# A minibinder against IscA, one side chain at a time

Let's begin with an arginine. It sits on a strand of our target, the Fe-S cluster assembly iron-binding protein IscA from Nocardioides, and the starting binder surrounds it with glutamates and an arginine of its own. Our binder has 90 residues, and here are the two chains.

Target: MLTLTENARDILRKVPHQPELGPGAGLRISRSQAGDGVFLTSLTHAPRRGDEVLDDDGARVFLGPLAAERYDGGRLDARTDPQGRIEFVVRRAS

Starting binder: LEYSAFADVPRTPDGKLPRRFLEAVVAHLVGEAPRDRFVVDEFRRDGVTYYEVTAILPDGSREPVYLIFVEDGKLRVRILNQAAVRRVAQ

This is the structural model for those sequences.
């Protein structure tokens, strides 16, 4: 199971209340379709069919099947950089 | 709203994203919304390459929805209008 830090929970609980995002929004993590083995994270308006949905009291994460496998036992963190931009960091279990 | 999309960004010696990677980012962002309802335009400003994603709404109007760019070696996304993405997805 992917675990969220307190900072990640705080930031992601605010996401559905942002006007440009909407009430179903969350952080989506999935394997790139480019065949490059890369995993992408982004804020999306909804999960895709087949995503595993984690809801930690309003903090939503949508995991594609390959991401759910890769980040099982991992940790998701979030922080704000000096310019006020959000940075999401996801780490595998090690 | 602007955030860093966490990914290992491909090498871009000319400052441009590979086409397949850009398409994978767009597909990731728009989810199940029909891909043919989105167009991507590239432009440069102050030495930075930007990719603007525009939704074509059912009434034929066009709304910029995302700005994708690389800055400080990180893939960044600025959300311009995610509500338009939801409308296209319906």
């Amino acid at each position: 199971m992917l675990t969220l830090t307190e900072n990640a929970r705080d930031i992601l609980r605010k996401v559905p209340h942002q006007p440009e995002l909407g009430p179903g929004a969350g952080l989506r993590i999935s394997r790139s379709q480019a065949g490059d083995g890369v995993f992408l994270t982004s804020l999306t308006h909804a999960p895709r069919r087949g995503d595993e949905v984690l809801d930690d009291d309003g903090a939503r994460v949508f995991l594609g099947p390959l991401a759910a496998e890769r980040y099982d036992g991992g940790r998701l963190d979030a922080r704000t950089d000096p310019q006020g931009r959000i940075e999401f960091v996801v780490r595998r279990a090690s | 709203l602007e955030y860093s999309a966490f990914a290992d960004v491909p090498r871009t010696p000319d400052g441009k994203l590979p086409r397949r990677f850009l398409e994978a980012v767009v597909a990731h962002l728009v989810g199940e919304a029909p891909r043919d309802r989105f167009v991507v335009d590239e432009f440069r400003r102050d030495g930075v390459t930007y990719y603007e994603v525009t939704a074509i709404l059912p009434d034929g109007s066009r709304e910029p929805v995302y700005l994708i760019f690389v800055e400080d070696g990180k893939l960044r996304v600025r959300i311009l209008n995610q509500a338009a993405v939801r409308r296209v997805a319906q």

Every structure here is computed, and each edit's effect is inferred from the modelled interface, with nothing measured.

That arginine is the target's R85. Beside it, the binder's first strand pairs with the target's backbone at I86. The binder's first helix lies across the target's L40 and S42, and its second meets the target's L21 and H45. Each mutant carries one binder edit, and we compare it with the working design, the best we have so far.

## The rim near the target's H45 and R49

We start with R86->F, in the binder's second helix, which would probably compromise binding. The arginine rests against the target's H45 and hydrogen-bonds to the backbone of its L21. Phenylalanine keeps the H45 contact but has no side-chain donor, so this spot may prefer a long polar group. We keep the arginine.

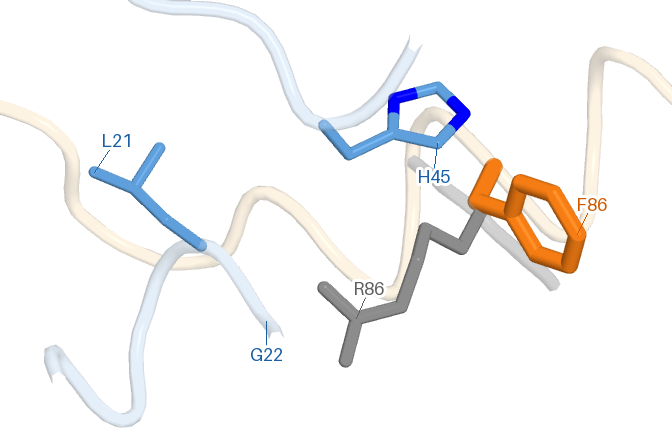
R86->F beside the target's L21, G22 and H45, with the old side chain gray, the new one orange and target residues blue, as in every close-up. Only one of the repeated predictions is pictured each time, with dashes for its possible hydrogen bonds; the description keeps to bonds found in a majority of the models.

Under E32->Y, in a binder loop, the predicted interface becomes weaker. The glutamate lies along the target's R48 and R49 and bonds to the R49 backbone. Tyrosine shifts to P47 and R48, bonding to the P47 backbone instead. An acid plausibly suits these arginines better, and E32 stays.

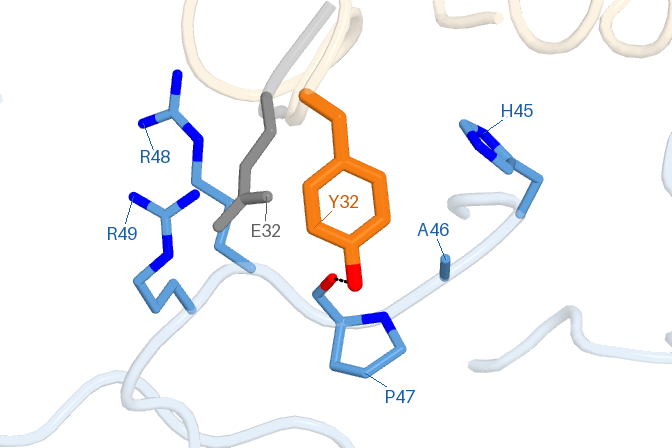
E32->Y with the target's P47, R48 and R49.

## Along the first strand, and out at the second helix

Set F6->Y against the working design, and the prediction is about equal. In the loop after the binder's first strand, phenylalanine leans on the target's T41 and V90. Tyrosine only grazes these and their neighbors. The binder's R86 also loses its bond to the target's L21, so that bond alone may not explain our first mutant.

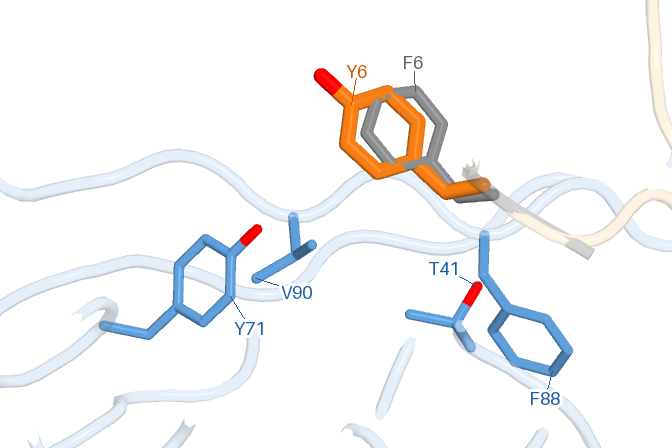
F6->Y among the target's T41, Y71, F88 and V90.

If we apply A89->V, near the end of the binder's second helix, predicted binding stays flat. Alanine just brushes the target's H45, and valine makes no lasting contact, so the added carbons seem to have nothing to cover.

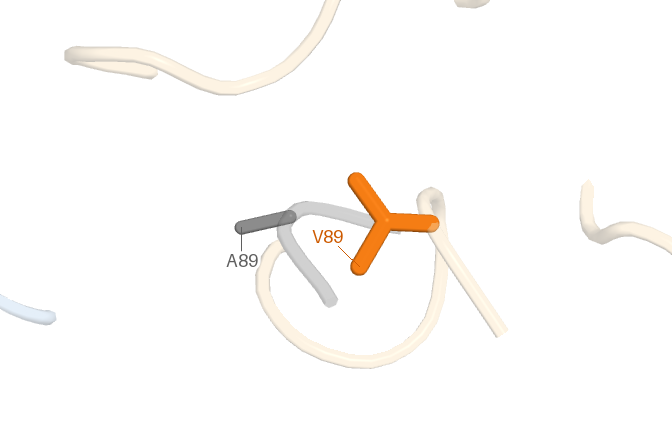
A89->V, with the old binder laid onto the new pose and no target residue close enough to be drawn.

With A5->T, in the first strand, binding would probably be untouched. Threonine sits against the target's T41, which alanine hardly reaches, and the binder's F6 picks up the target's F88 and V89. Extra contact, you see, need not bring a predicted gain.

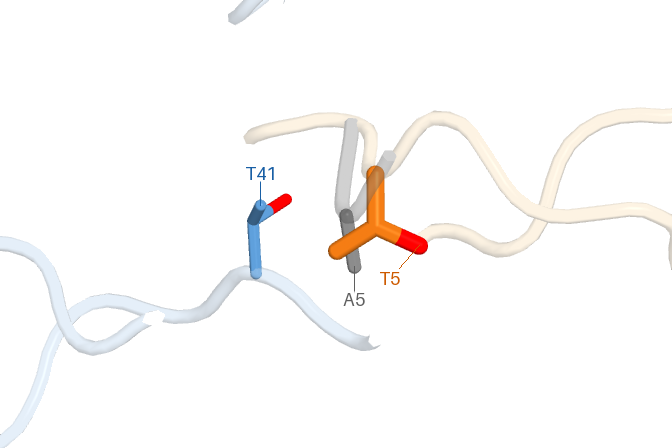
A5->T next to the target's T41.

Under Y3->F, on the same strand, the modelled interface is neither stronger nor weaker. Both rings nestle among the target's S42, L43, I86 and F88. Removing the hydroxyl removes a hydrogen bond to the target's L43 backbone, which suggests the ring matters more, though the binder's Q82 now bonds there and may compensate.

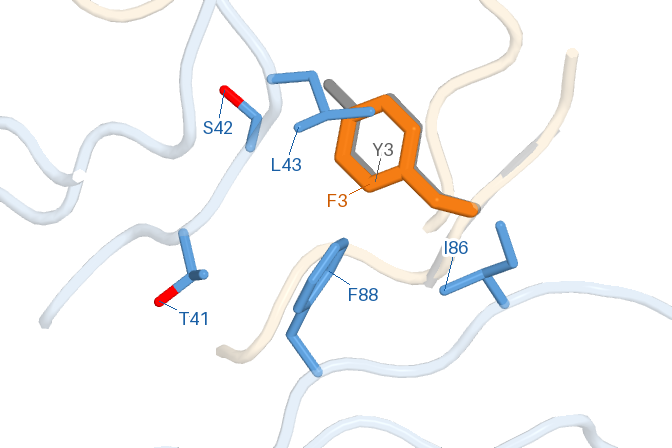
Y3->F among the target's S42, L43, I86 and F88.

Compare L1->Y with the working design, and we get an equivalent prediction. The binder's opening leucine touches the target's E20 and L21, with a bond from its backbone to E20. Tyrosine spreads farther, onto Q18, L43 and I86, but loses that bond, perhaps an even trade.

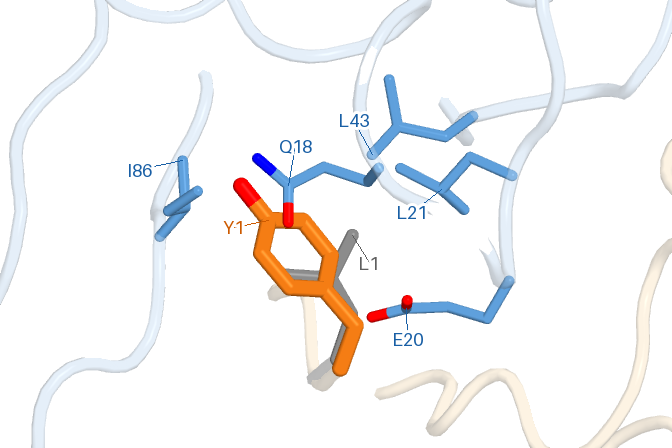
L1->Y with the target's Q18, E20, L21, L43 and I86.

If we put Y3->R into the binder, predicted binding goes down. Where tyrosine fills the patch of the target's S42, L43, I86 and F88, arginine only skims L43 and I86. The binder's I79 also slips off the target's E20. Since phenylalanine is tolerated, I infer that this largely greasy patch favors a ring over a flexible, charged chain.

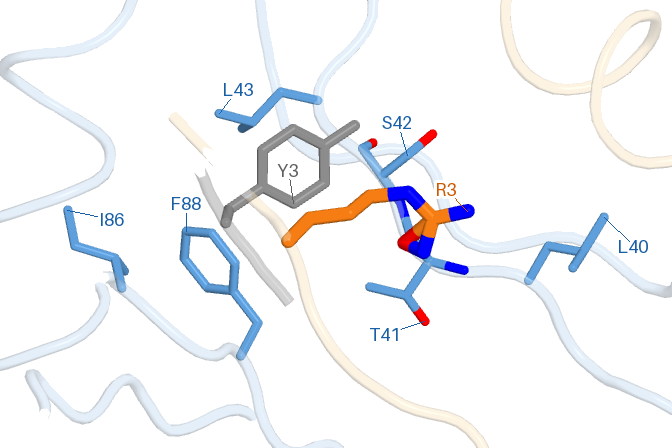
Y3->R with the target's S42, L43, I86 and F88.

Make F6->I, and binding would probably be unchanged. Isoleucine gives up phenylalanine's contact with the target's V90 and only grazes F39, L40 and T41. Apparently the hydrophobic packing at this loop position contributes little.

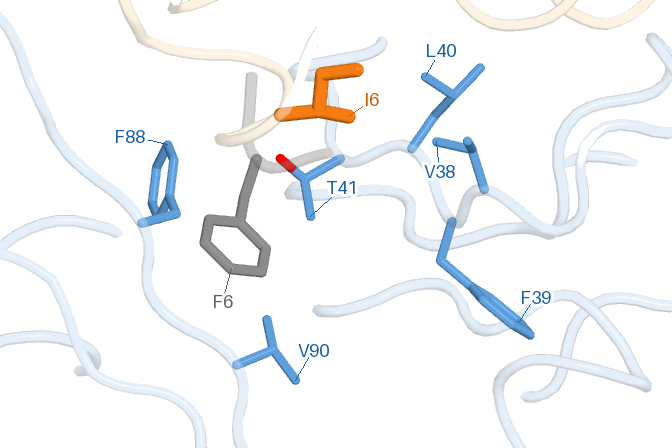
F6->I near the target's F39, L40, T41 and V90.

Under A89->Y, the interface is predicted to hold about level. Even this large ring, like alanine, hardly meets the target's H45, so the position looks peripheral. The binder's R86 again loses its bond to the target's L21 at no evident cost. Our working design is still the starting sequence.

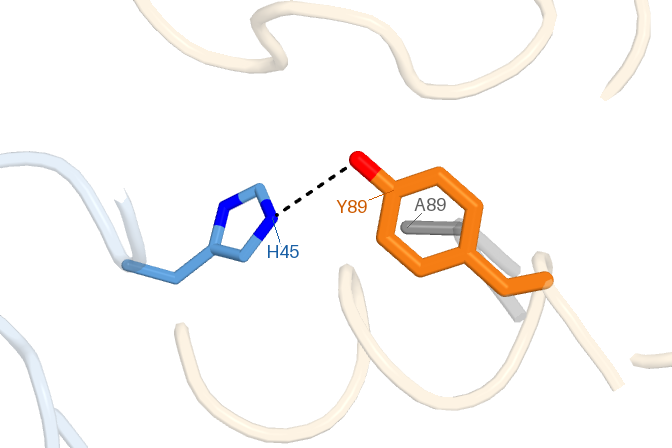
A89->Y near the target's H45.

## The target's R85 and the strand beyond it

For E71->K, in the binder's fourth strand, the computed comparison comes out even. Glutamate forms a salt bridge with the target's R85, while lysine has no steady partner. Perhaps the bridge is worth little, as exposed ones often are, and the flexible lysine simply turns away.

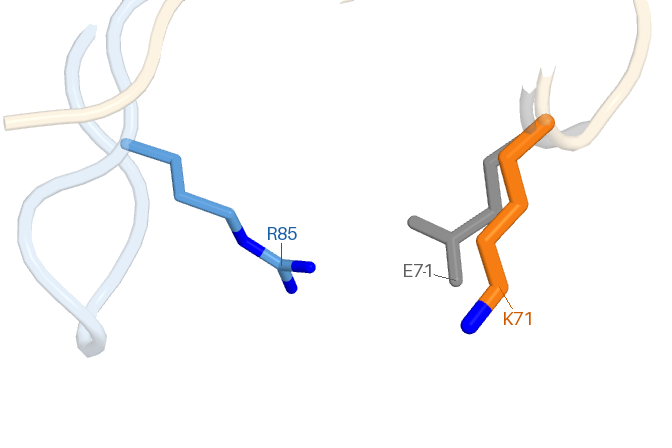
E71->K and the target's R85.

If E2->Q is applied to the first strand, expected binding stays where it is. The glutamate lies against the target's R85, forms a salt bridge with it, and pairs backbone to backbone with the target's I86. Glutamine retains only a faint touch on R85. The contacts don't explain why this costs so little, and we leave both glutamates in place.

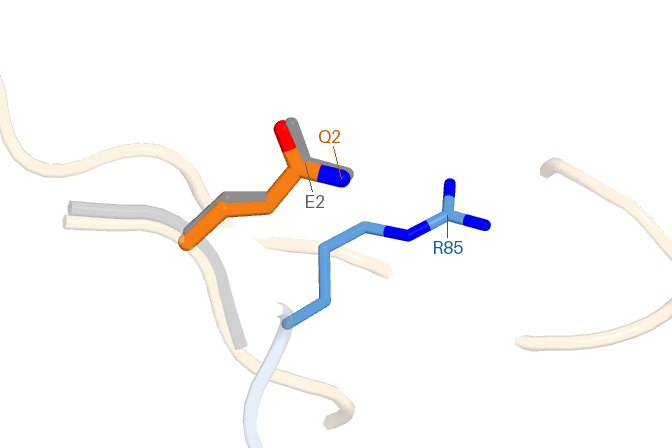
E2->Q and the target's R85.

With F6->D, binding would probably be improved. In place of phenylalanine's packing on the target's T41 and V90, aspartate bonds through its backbone to T41, rests on V89 and hydrogen-bonds to the V90 backbone. The binder's S4 gains a backbone bond with the target's F88, extending the strand pairing. A short polar residue may let the strand settle in a way that the bulkier phenylalanine, tyrosine and isoleucine do not. We carry D6 into the working design.

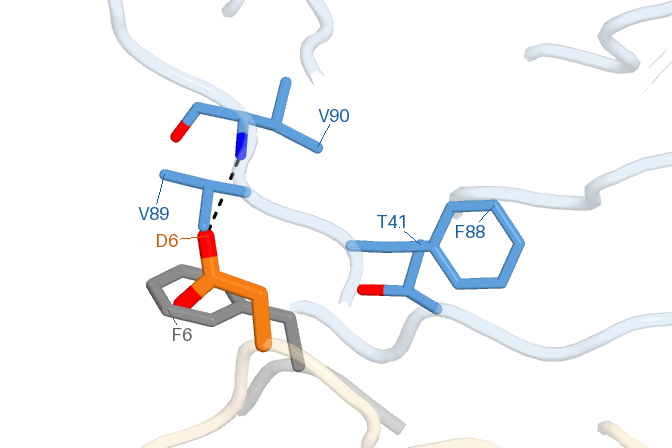
F6->D with the target's T41, F88, V89 and V90.

## The helices and the fifth strand

Under F21->W, in the binder's first helix, the modelled interface becomes weaker. Both rings sit on the target's L40, and tryptophan adds a hydrogen bond to its D36. But the binder's A24 loses touch with the target's Q33, so the larger ring may nudge the helix. We keep phenylalanine.

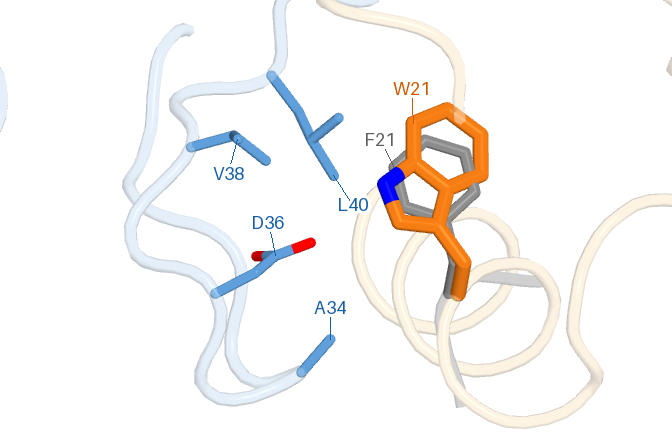
F21->W with the target's A34, D36, V38 and L40.

Against the working design, Q82->M is predicted to bind better. Here in the second helix, glutamine lies on the target's L21, T44 and H45 and hydrogen-bonds to the backbone of L43 and H45. Methionine gives up those side-chain bonds, keeps the packing and the backbone bond to the target's E20, and adds packing on L43. A flexible, nonpolar chain plausibly fits better beside these leucines. The binder's R86 also gains a bond to the target's G22 backbone, and M82 goes forward.

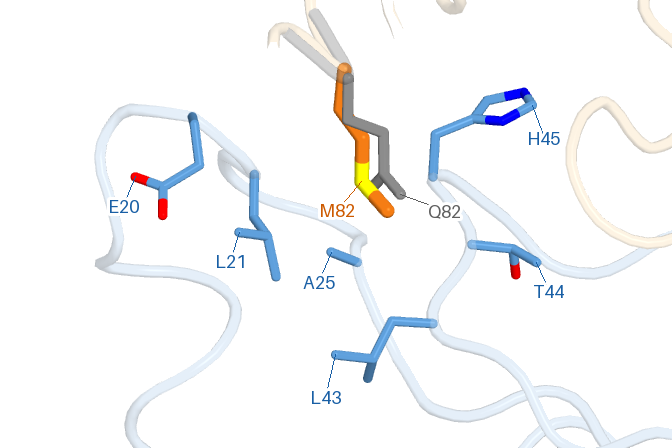
Q82->M among the target's E20, L21, L43, T44 and H45.

If we apply R76->Y, in the binder's fifth strand, predicted binding goes up. The old arginine presses against the target's R85, positive beside positive. Tyrosine keeps the contact without the charge, so relief from repulsion is a likely reason, and aromatic rings often sit well against arginine. Meanwhile the binder's D6 trades its bond to the target's V90 for backbone pairing with F88, and the binder's E32 loses a salt bridge to the target's R49. Y76 joins the working design.

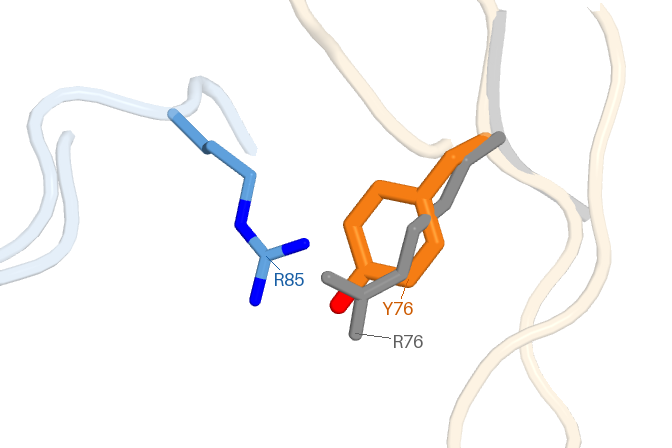
R76->Y against the target's R85.

With I79->L, on that same strand, binding would probably be severely compromised. Isoleucine fits against the target's E20, L21 and L43, and leucine misses E20. The binder's M82 also comes off the target's L43, and the binder's R86 loses its bonds to the backbone of the target's G22 and P23. Moving one methyl branch seems to unsettle this whole corner, perhaps because isoleucine's shape suits both the strand and the cleft. We keep I79.

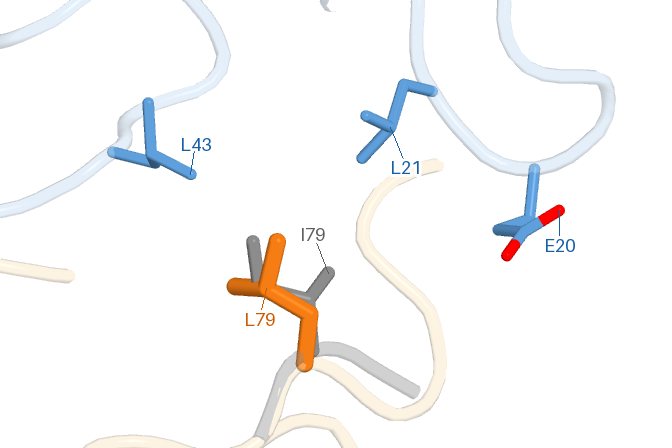
I79->L with the target's E20, L21 and L43.

## The assembled interface

Our best design carries F6->D, Q82->M and R76->Y. It is predicted to bind far better than the start, with a confidently modelled interface.

Final binder: LEYSADADVPRTPDGKLPRRFLEAVVAHLVGEAPRDRFVVDEFRRDGVTYYEVTAILPDGSREPVYLIFVEDGKLYVRILNMAAVRRVAQ

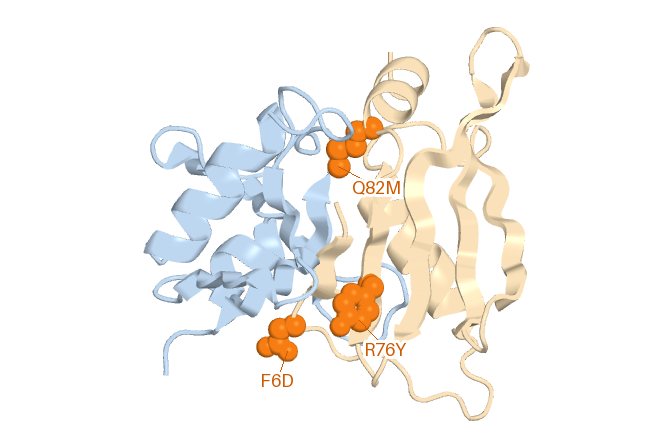
The whole final complex, with the target pale blue, the binder pale orange and the side chains that differ from the start as orange spheres.

## What this target wants

So what do the predictions favor? Begin with a binder strand paired to the target's I86 and F88. Give it an aromatic ring at position 3, tyrosine or phenylalanine, and avoid arginine there. At binder position 6, aspartate is preferred to the bulky residues tried, and in the final model it also forms a salt bridge with the target's R91.

Around the target's L21 and L43, the predictions favor closely fitted nonpolar side chains: methionine at binder position 82 and isoleucine at 79, where even leucine is costly. Over the target's L40, phenylalanine at binder position 21 does better than tryptophan. The binder's H28 hydrogen-bonds to the target's S30 and S42 in both the starting and final models, though no mutant tests it.

At the rim, the binder's E32 and R86 fare better than their aromatic replacements, while positions 1, 5 and 89 tolerate the changes tried. And beside the target's R85, where we began, either binder glutamate, E2 or E71, can go with little predicted effect. What the predictions favor there is tyrosine at binder position 76, in place of an arginine pressed against the target's own.